The target is an arginine repressor from Bacteroidota.

Target sequence: MTKEKRLKAIRQIITTKKVGSQEELINNLTDLGFELTQATLSRDLKQLKVGRIPYQHGFKYVISDEFVSIQNPKNYSPLAFGFLAIEFSHNIAIIKTMPAYSHTIADAIDRAEMNEIIGTVAGNDTIIAVIREGVSHDQVLKAMSKYLPELKDRLLR

Starting binder sequence: QIYRLRLSPEEIKRRVQILVEAPDEDISDEEEERHRREQFGPILEQYRRHGLLSDEEVQAILEELIRQYKEARAAQ

This is the structural model for those sequences.
Amino acid sequence: MTKEKRLKAIRQIITTKKVGSQEELINNLTDLGFELTQATLSRDLKQLKVGRIPYQHGFKYVISDEFVSIQNPKNYSPLAFGFLAIEFSHNIAIIKTMPAYSHTIADAIDRAEMNEIIGTVAGNDTIIAVIREGVSHDQVLKAMSKYLPELKDRLLR
Amino acid sequence: QIYRLRLSPEEIKRRVQILVEAPDEDISDEEEERHRREQFGPILEQYRRHGLLSDEEVQAILEELIRQYKEARAAQ
Repeated sequence: MTKEKRLKAIRQIITTKKVGSQEELINNLTDLGFELTQATLSRDLKQLKVGRIPYQHGFKYVISDEFVSIQNPKNYSPLAFGFLAIEFSHNIAIIKTMPAYSHTIADAIDRAEMNEIIGTVAGNDTIIAVIREGVSHDQVLKAMSKYLPELKDRLLR
Repeated sequence: QIYRLRLSPEEIKRRVQILVEAPDEDISDEEEERHRREQFGPILEQYRRHGLLSDEEVQAILEELIRQYKEARAAQ
């Protein structure tokens, strides 16, 4: 059994079932034919960035990519998860994010290939986005909301 | 001009929970609470720093999270 198949199975179990302990997760994986120790599972959960939240009468494992979908079943992009604020200065937009999330958000902006944004540079918690000449700040906000739907009607002065 | 993402305290609480890794499950109640405070505190401070939470809201959410995790741990 490959590590890749094991990680995929863990992700599948966590997203489709209410599982909240390593014992439960090992039992599910054993039923699928995997053989692993708690130490191996612990490393796998760290690699997948798995968290554990209170749920009903115990805990439920969650993965950050999918937490947004579970809590907001409308087509929320998990890539907007760490977005906090945007501030404009002429043709520069400064986007503030949770630490370590600016890379992911900037990548999403660049891949969207919006005409409004020439490009981005990401630090750890700050993105510098260069706005194309002649584009208004409102046009940038509309473009951002189209590709990051979590932002729609939620950005306040 | 600055625009901030509008999030309710409940939405922030849920996001904070997903930003932390699951702890080792063989730790004492006291160790788990200390670990949770050390994880949640800095994340909530980021929301306060950027104007999305007040000082009072940070403390209220932190204590609520700690209570909820204690209850879930006792019930499991």

All structures and binding effects here are computational predictions, not experimental measurements.

The first candidate combines D24H, E25S, A72V and A75S and is predicted to impair binding. The binder's loop residue Glu25 forms a salt bridge with target Arg52 and hydrogen bonds with target Gln22 and Tyr61, while Ala72 and Ala75 in binder helix 3 rest against the target's Pro54 to Phe59 stretch. None of the replacements holds a steady contact, though their effects cannot be separated. The starting design remains the parent sequence.

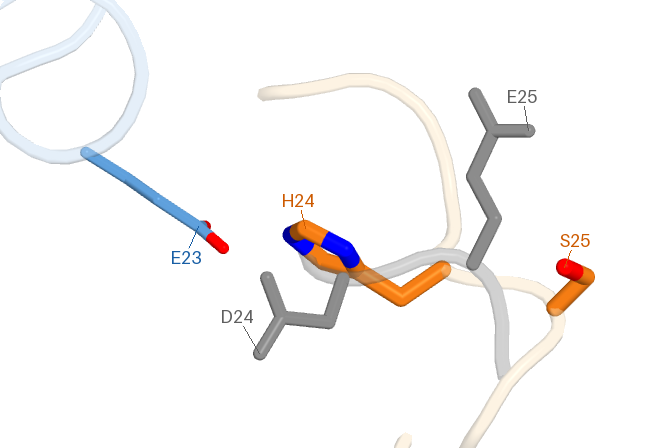
E25S and D24H near target Glu23, with the old binder laid onto the new pose, old side chains in gray, new ones in orange and target residues in blue. Throughout, dashed lines are the polar contacts of just the one model drawn; a bond that most other predictions lack is treated as absent in the text.

R36Y, in binder helix 2, is predicted to improve binding. Old and new side chains alike only graze target Arg52, but that arginine gains a salt bridge with binder Glu32 and a contact with binder Ala22. Removing a neighboring positive charge may free it to pair with the glutamate. This candidate becomes the parent sequence.

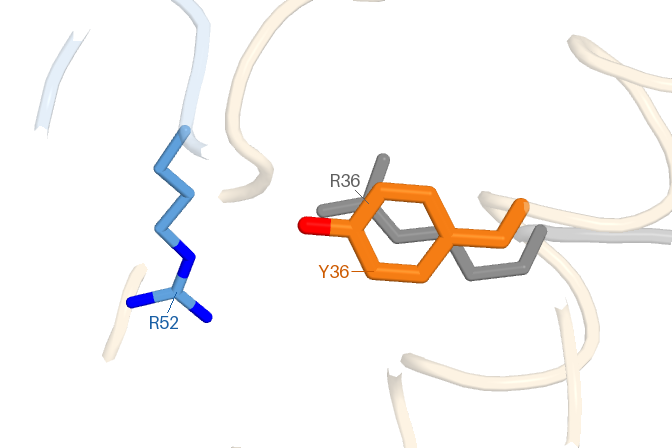
R36Y beside target Arg52.

With L7K, in the loop after the binder's strand, the prediction is a destabilized complex. Leu7 only brushes target Arg154, whereas lysine puts a like charge close to it, so repulsion is a plausible cause. Binder Ile18 and Tyr47 also lose contact with target Ser64 and Met98, respectively.

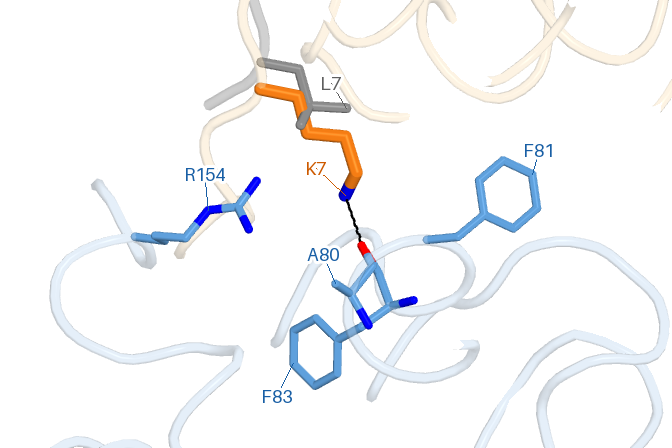
L7K with target Ala80, Phe81, Phe83 and Arg154.

Together, R4Y, V20R, Y36V and Q76D are predicted to impair binding severely. Binder Tyr4 gains contact with target Ala85, and the terminal Asp76 trades hydrogen bonds to the target backbone for a salt bridge with target Arg52. However, binder Val36 has no steady partner, and binder Gln17, Glu21 and Ala22 lose packing. Giving up the favorable Tyr36 may contribute.

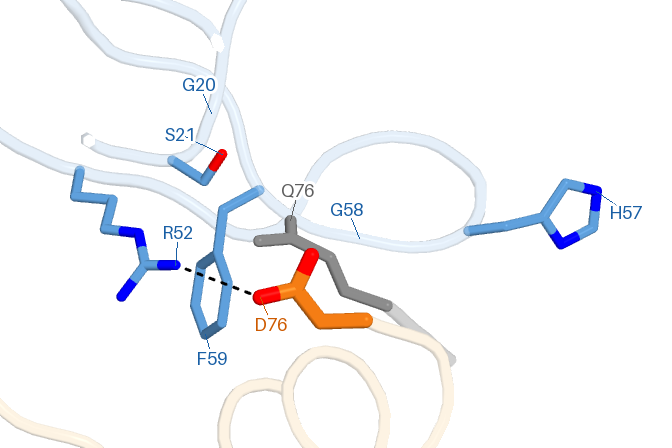
Q76D with target Gly20, Arg52, Gly58 and Phe59.

A candidate carrying L7M, Q17E, L52I and Q76L is predicted to destabilize the complex. Binder positions 7 and 52 keep similar contacts, but Glu17 in helix 1 engages target Ile53 less than glutamine does. Binder Leu76 still lies against target Phe59, yet its nonpolar side chain cannot reproduce glutamine's hydrogen bonds to the target backbone at Gly20 and Phe59.

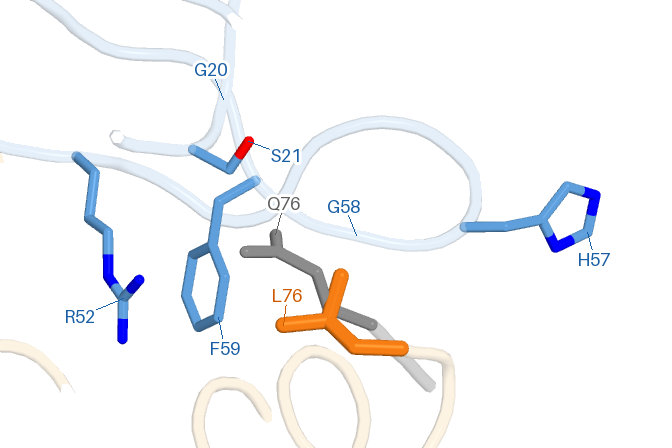
Q76L near target Gly20, His57, Gly58 and Phe59.

The mutations I2E, L5M, D24Q and E25L are jointly predicted to impair binding. In the binder's strand, Met5 adds packing against target Leu84, but Glu2 brings a negative charge next to target Glu87. Replacing binder Asp24 and Glu25 also removes their salt bridges to target Lys46 and Arg52. These electrostatic costs may outweigh any benefit from methionine.

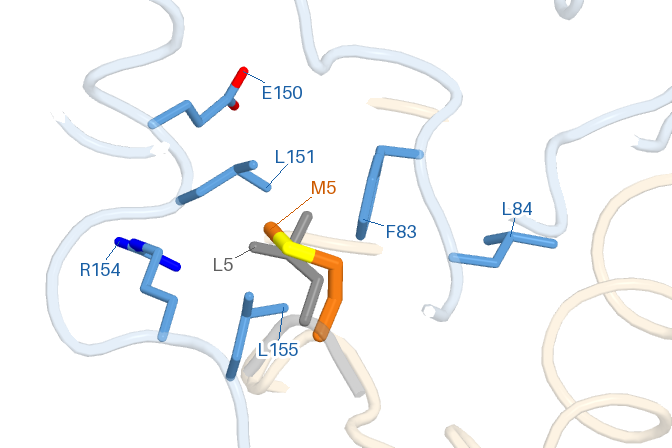
L5M among target Phe83, Leu84, Leu151, Arg154 and Leu155.

D24N on its own is predicted to leave binding about the same. This binder loop position gives up its salt bridge with target Lys46, and asparagine only skims that lysine and target Ser42. The bridge appears to contribute little, as is common for charge pairs that compete with water.

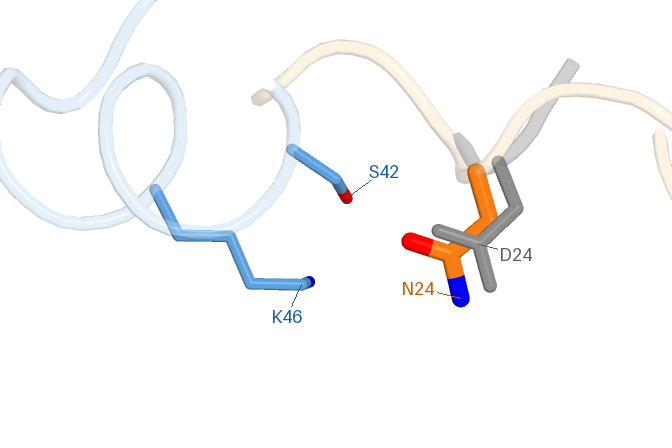
D24N beside target Ser42 and Lys46.

Combining Q1L, R4K, E25Q and Q68E is predicted to destabilize the complex. Contacts at binder positions 1, 4 and 68 are unchanged. Binder Gln25 still touches target Gln22 but lacks glutamate's salt bridge to target Arg52 and its hydrogen bonds to target Gln22 and Tyr61. That makes E25Q the likeliest cause, although it is not tested alone.

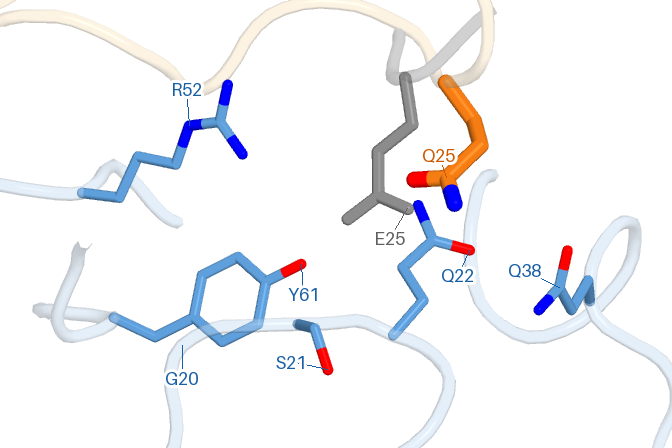
E25Q with target Gln22, Arg52 and Tyr61.

For E11R, in binder helix 1, the prediction is impaired binding. Glu11 forms a salt bridge with target Arg154, and arginine replaces this with a close approach of like charges. As with L7K, the result suggests that added positive charge is unwelcome here.

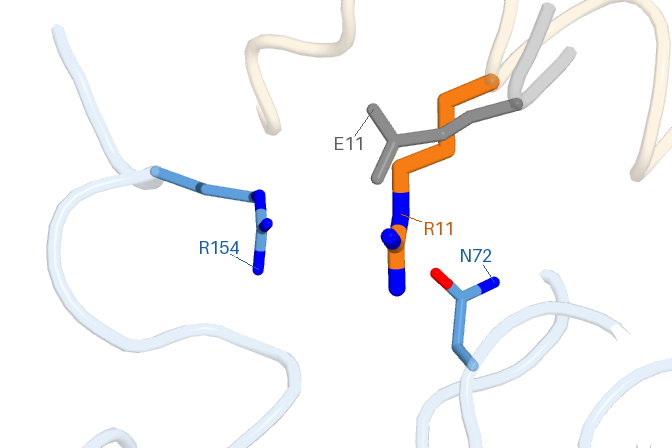
E11R near target Asn72 and Arg154.

L19W, farther along the same helix, is predicted to destabilize the complex. Binder Leu19 sits against target Phe81 and Tyr101, and tryptophan keeps these partners while reaching target Gly82 and Met98. The contacts do not explain the result, though the large ring may be hard to accommodate.

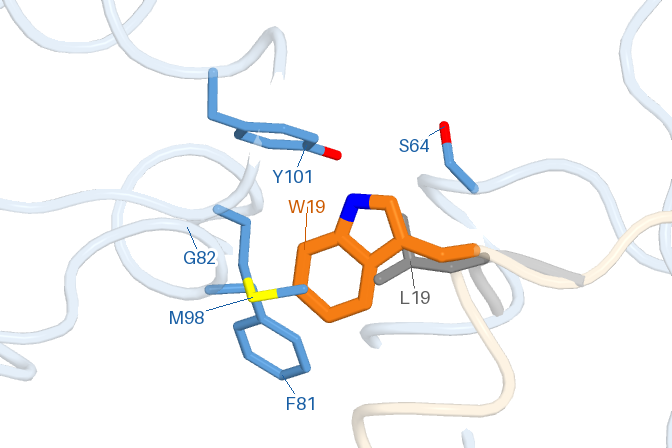
L19W among target Phe81, Gly82, Met98 and Tyr101.

The set R4Y, R6E, A72Y and A75S is predicted to impair binding greatly. Binder positions 4 and 6 retain their backbone hydrogen bonds. In binder helix 3, Tyr72 contacts target His57 in place of Pro54, Ser75 loses target His57, and Arg73 comes off target Phe59. A bulky residue at 72 may unseat the helix, but the loss of both arginines could also matter.

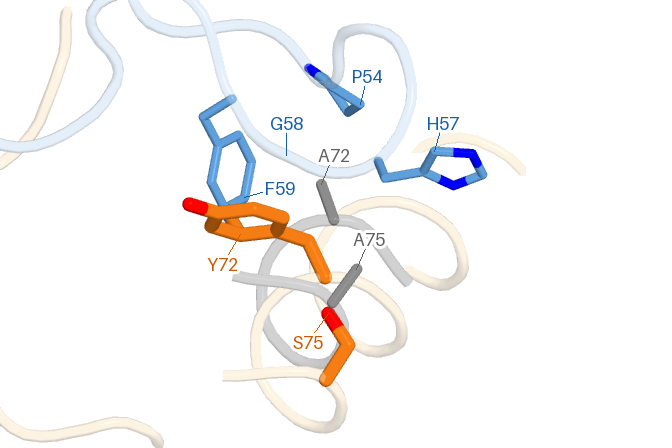
A72Y and A75S with target Pro54, His57, Gly58 and Phe59.

A candidate with L5M, V20A, E25D and H50N is predicted to stabilize the complex. Binder Met5 adds target Leu84 to its hydrophobic partners Phe83, Leu151 and Leu155. Binder Asp25 gives up the salt bridge with target Arg52 and hydrogen bonds to the target backbone at Gln22 and Glu23, the start of a helix, where a short acidic side chain often fits well. Binder positions 20 and 50 change their contacts little, while binder Arg15 gains a hydrogen bond to the backbone of target Phe81. No single mutation can take the credit, and all four pass into the parent sequence.

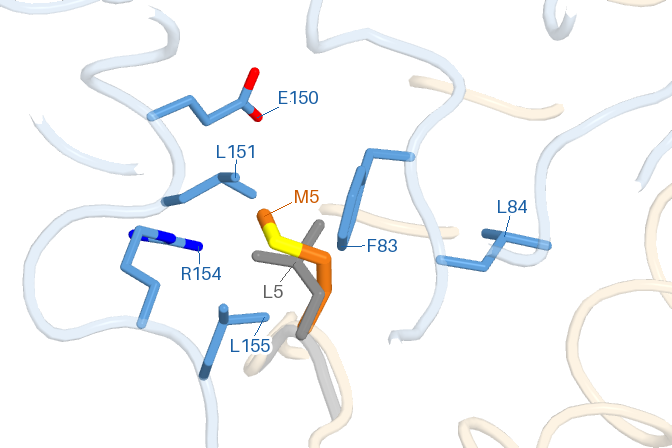
L5M with target Phe83, Leu84, Leu151 and Leu155.

R15Y, in binder helix 1, is predicted to destabilize the complex severely. Tyrosine exchanges arginine's hydrogen bond to the backbone of target Phe81 for bonds to target Ala80 and Gly82. Meanwhile, binder Gln1 loses its backbone pairing with target Phe88, and binder Tyr3 and Met5 lose target Leu156 and Leu155, respectively. Fitting the ring may pull the binder's strand out of place.

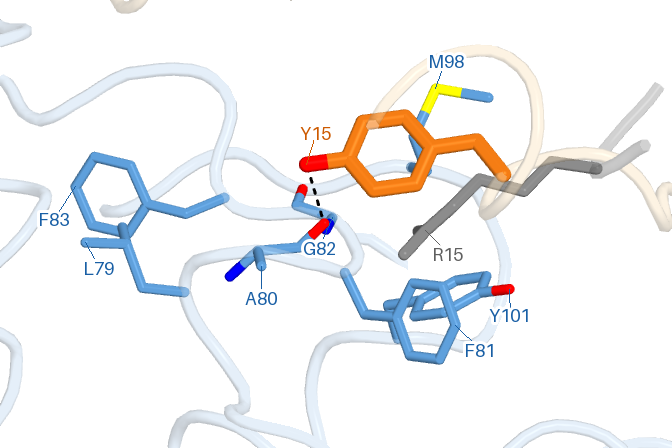
R15Y near target Ala80, Phe81, Gly82 and Met98.

Introducing I2R, R6W, Q46Y and A75H is predicted to impair binding. In binder helix 2, Tyr46 keeps glutamine's hydrogen bond to target Asp125 but loses the bond to the backbone of target Thr97 and the contact with target Leu84. Binder Trp6 no longer packs against target Arg154, and binder Glu32 and Tyr36 lose their bonds to target Arg52. Any of these losses could contribute.

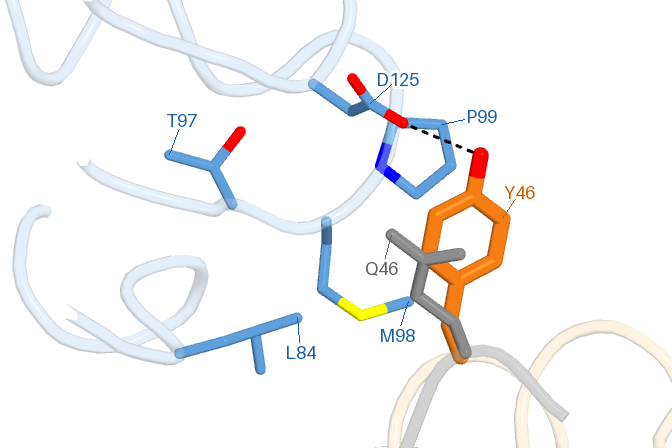
Q46Y with target Leu84, Thr97, Met98, Pro99 and Asp125.

With L19M, predicted binding is essentially unchanged. Methionine in binder helix 1 meets target Phe81, Met98 and Tyr101, just as leucine does in the current parent sequence. The patch seems to accept either medium-sized hydrophobic side chain, and Leu19 is retained.

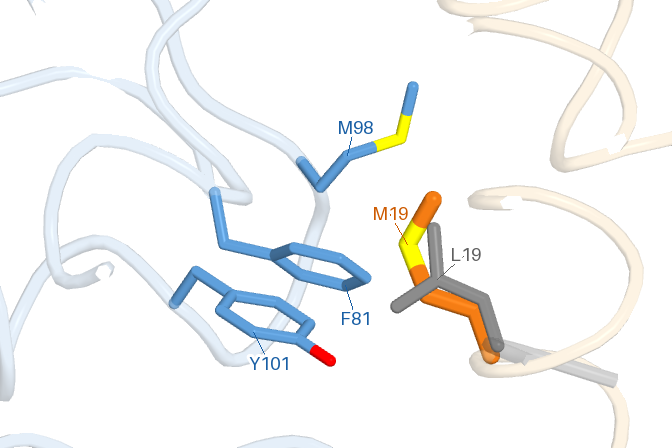
L19M beside target Phe81, Met98 and Tyr101.

The mutation Y36Q is predicted to impair binding sharply. In the current parent sequence, binder Tyr36 hydrogen bonds to target Arg52. The glutamine variant cannot be placed reliably on the target, so its contacts are unknown, but the result suggests that the tyrosine matters.

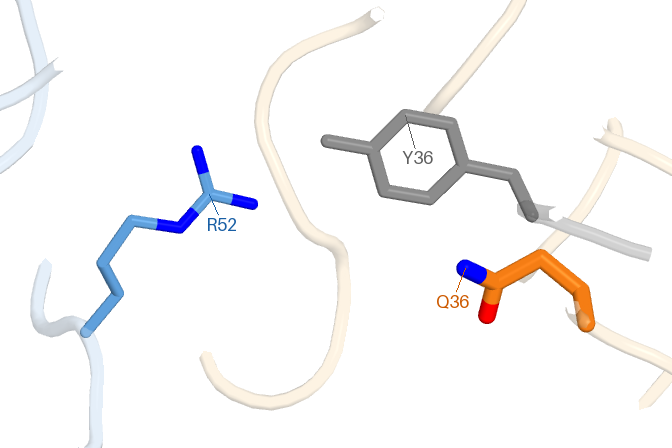
Y36Q with target Arg52.

R14F, N50Q, Y69E and R73Q in combination are predicted to destabilize the complex. Binder Phe14 gains packing, and binder positions 50 and 73 keep their partners. In helix 3, Glu69 forms a salt bridge with target Arg52 but loses tyrosine's hydrogen bond to that residue's backbone and its contact with target Pro54. Binder Ile18 also loses packing, and binder Ala22 its backbone bond with target Val50, which may outweigh the gains.

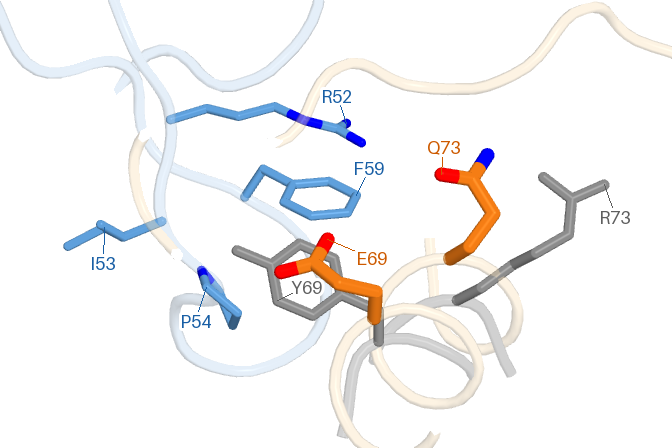
Y69E and R73Q with target Arg52, Ile53, Pro54 and Phe59.

I18V, in binder helix 1, is predicted to have little effect on the stability of the complex. Valine reaches the same target residues as isoleucine, namely Val62, Ser64, Phe67 and Phe81, so the extra carbon appears dispensable. The parent sequence keeps Ile18.

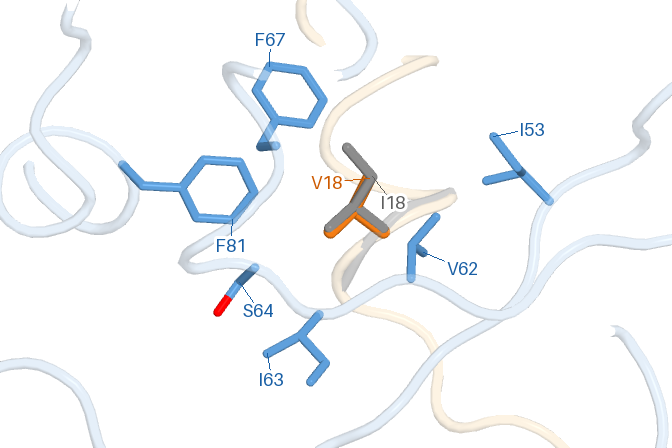
I18V among target Val62, Ser64, Phe67 and Phe81.

The best design overall carries L5M, V20A, E25D, R36Y and H50N. Its interface is modelled with confidence, and these mutations together are predicted to improve binding greatly over the start.

Final binder sequence: QIYRMRLSPEEIKRRVQILAEAPDDDISDEEEERHYREQFGPILEQYRRNGLLSDEEVQAILEELIRQYKEARAAQ

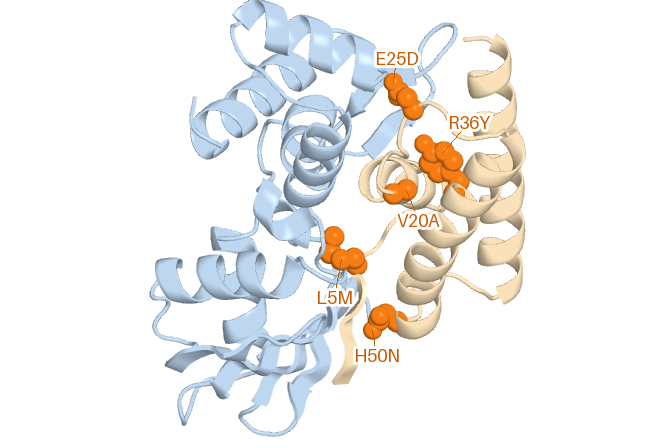
The whole final complex, with the target in pale blue, the binder in pale orange and the side chains that differ from the start as orange spheres.

The predictions favor a binder whose first six residues pair through their backbone with target Leu84 to Phe88 and with target Arg154 and Leu156, while binder Tyr3 and Met5 supply hydrophobic packing. Around target Phe81, they favor binder Arg15 and moderately sized nonpolar residues: isoleucine or valine at 18, and leucine or methionine at 19. Near target Arg52, binder Tyr36 has the clearest support and is accompanied by an acidic Glu32. Evidence from combined mutations is less certain, but points to an acidic residue at binder position 25, hydrogen-bonding Gln46, Tyr69 and Gln76, and small alanines at 72 and 75.

The predictions disfavor positive charge at binder positions 7 and 11, beside target Arg154, as well as tyrosine at 15, tryptophan at 19 and replacement of Tyr36. They also argue against pursuing extra contacts or a new salt bridge at the expense of existing backbone bonds and packing.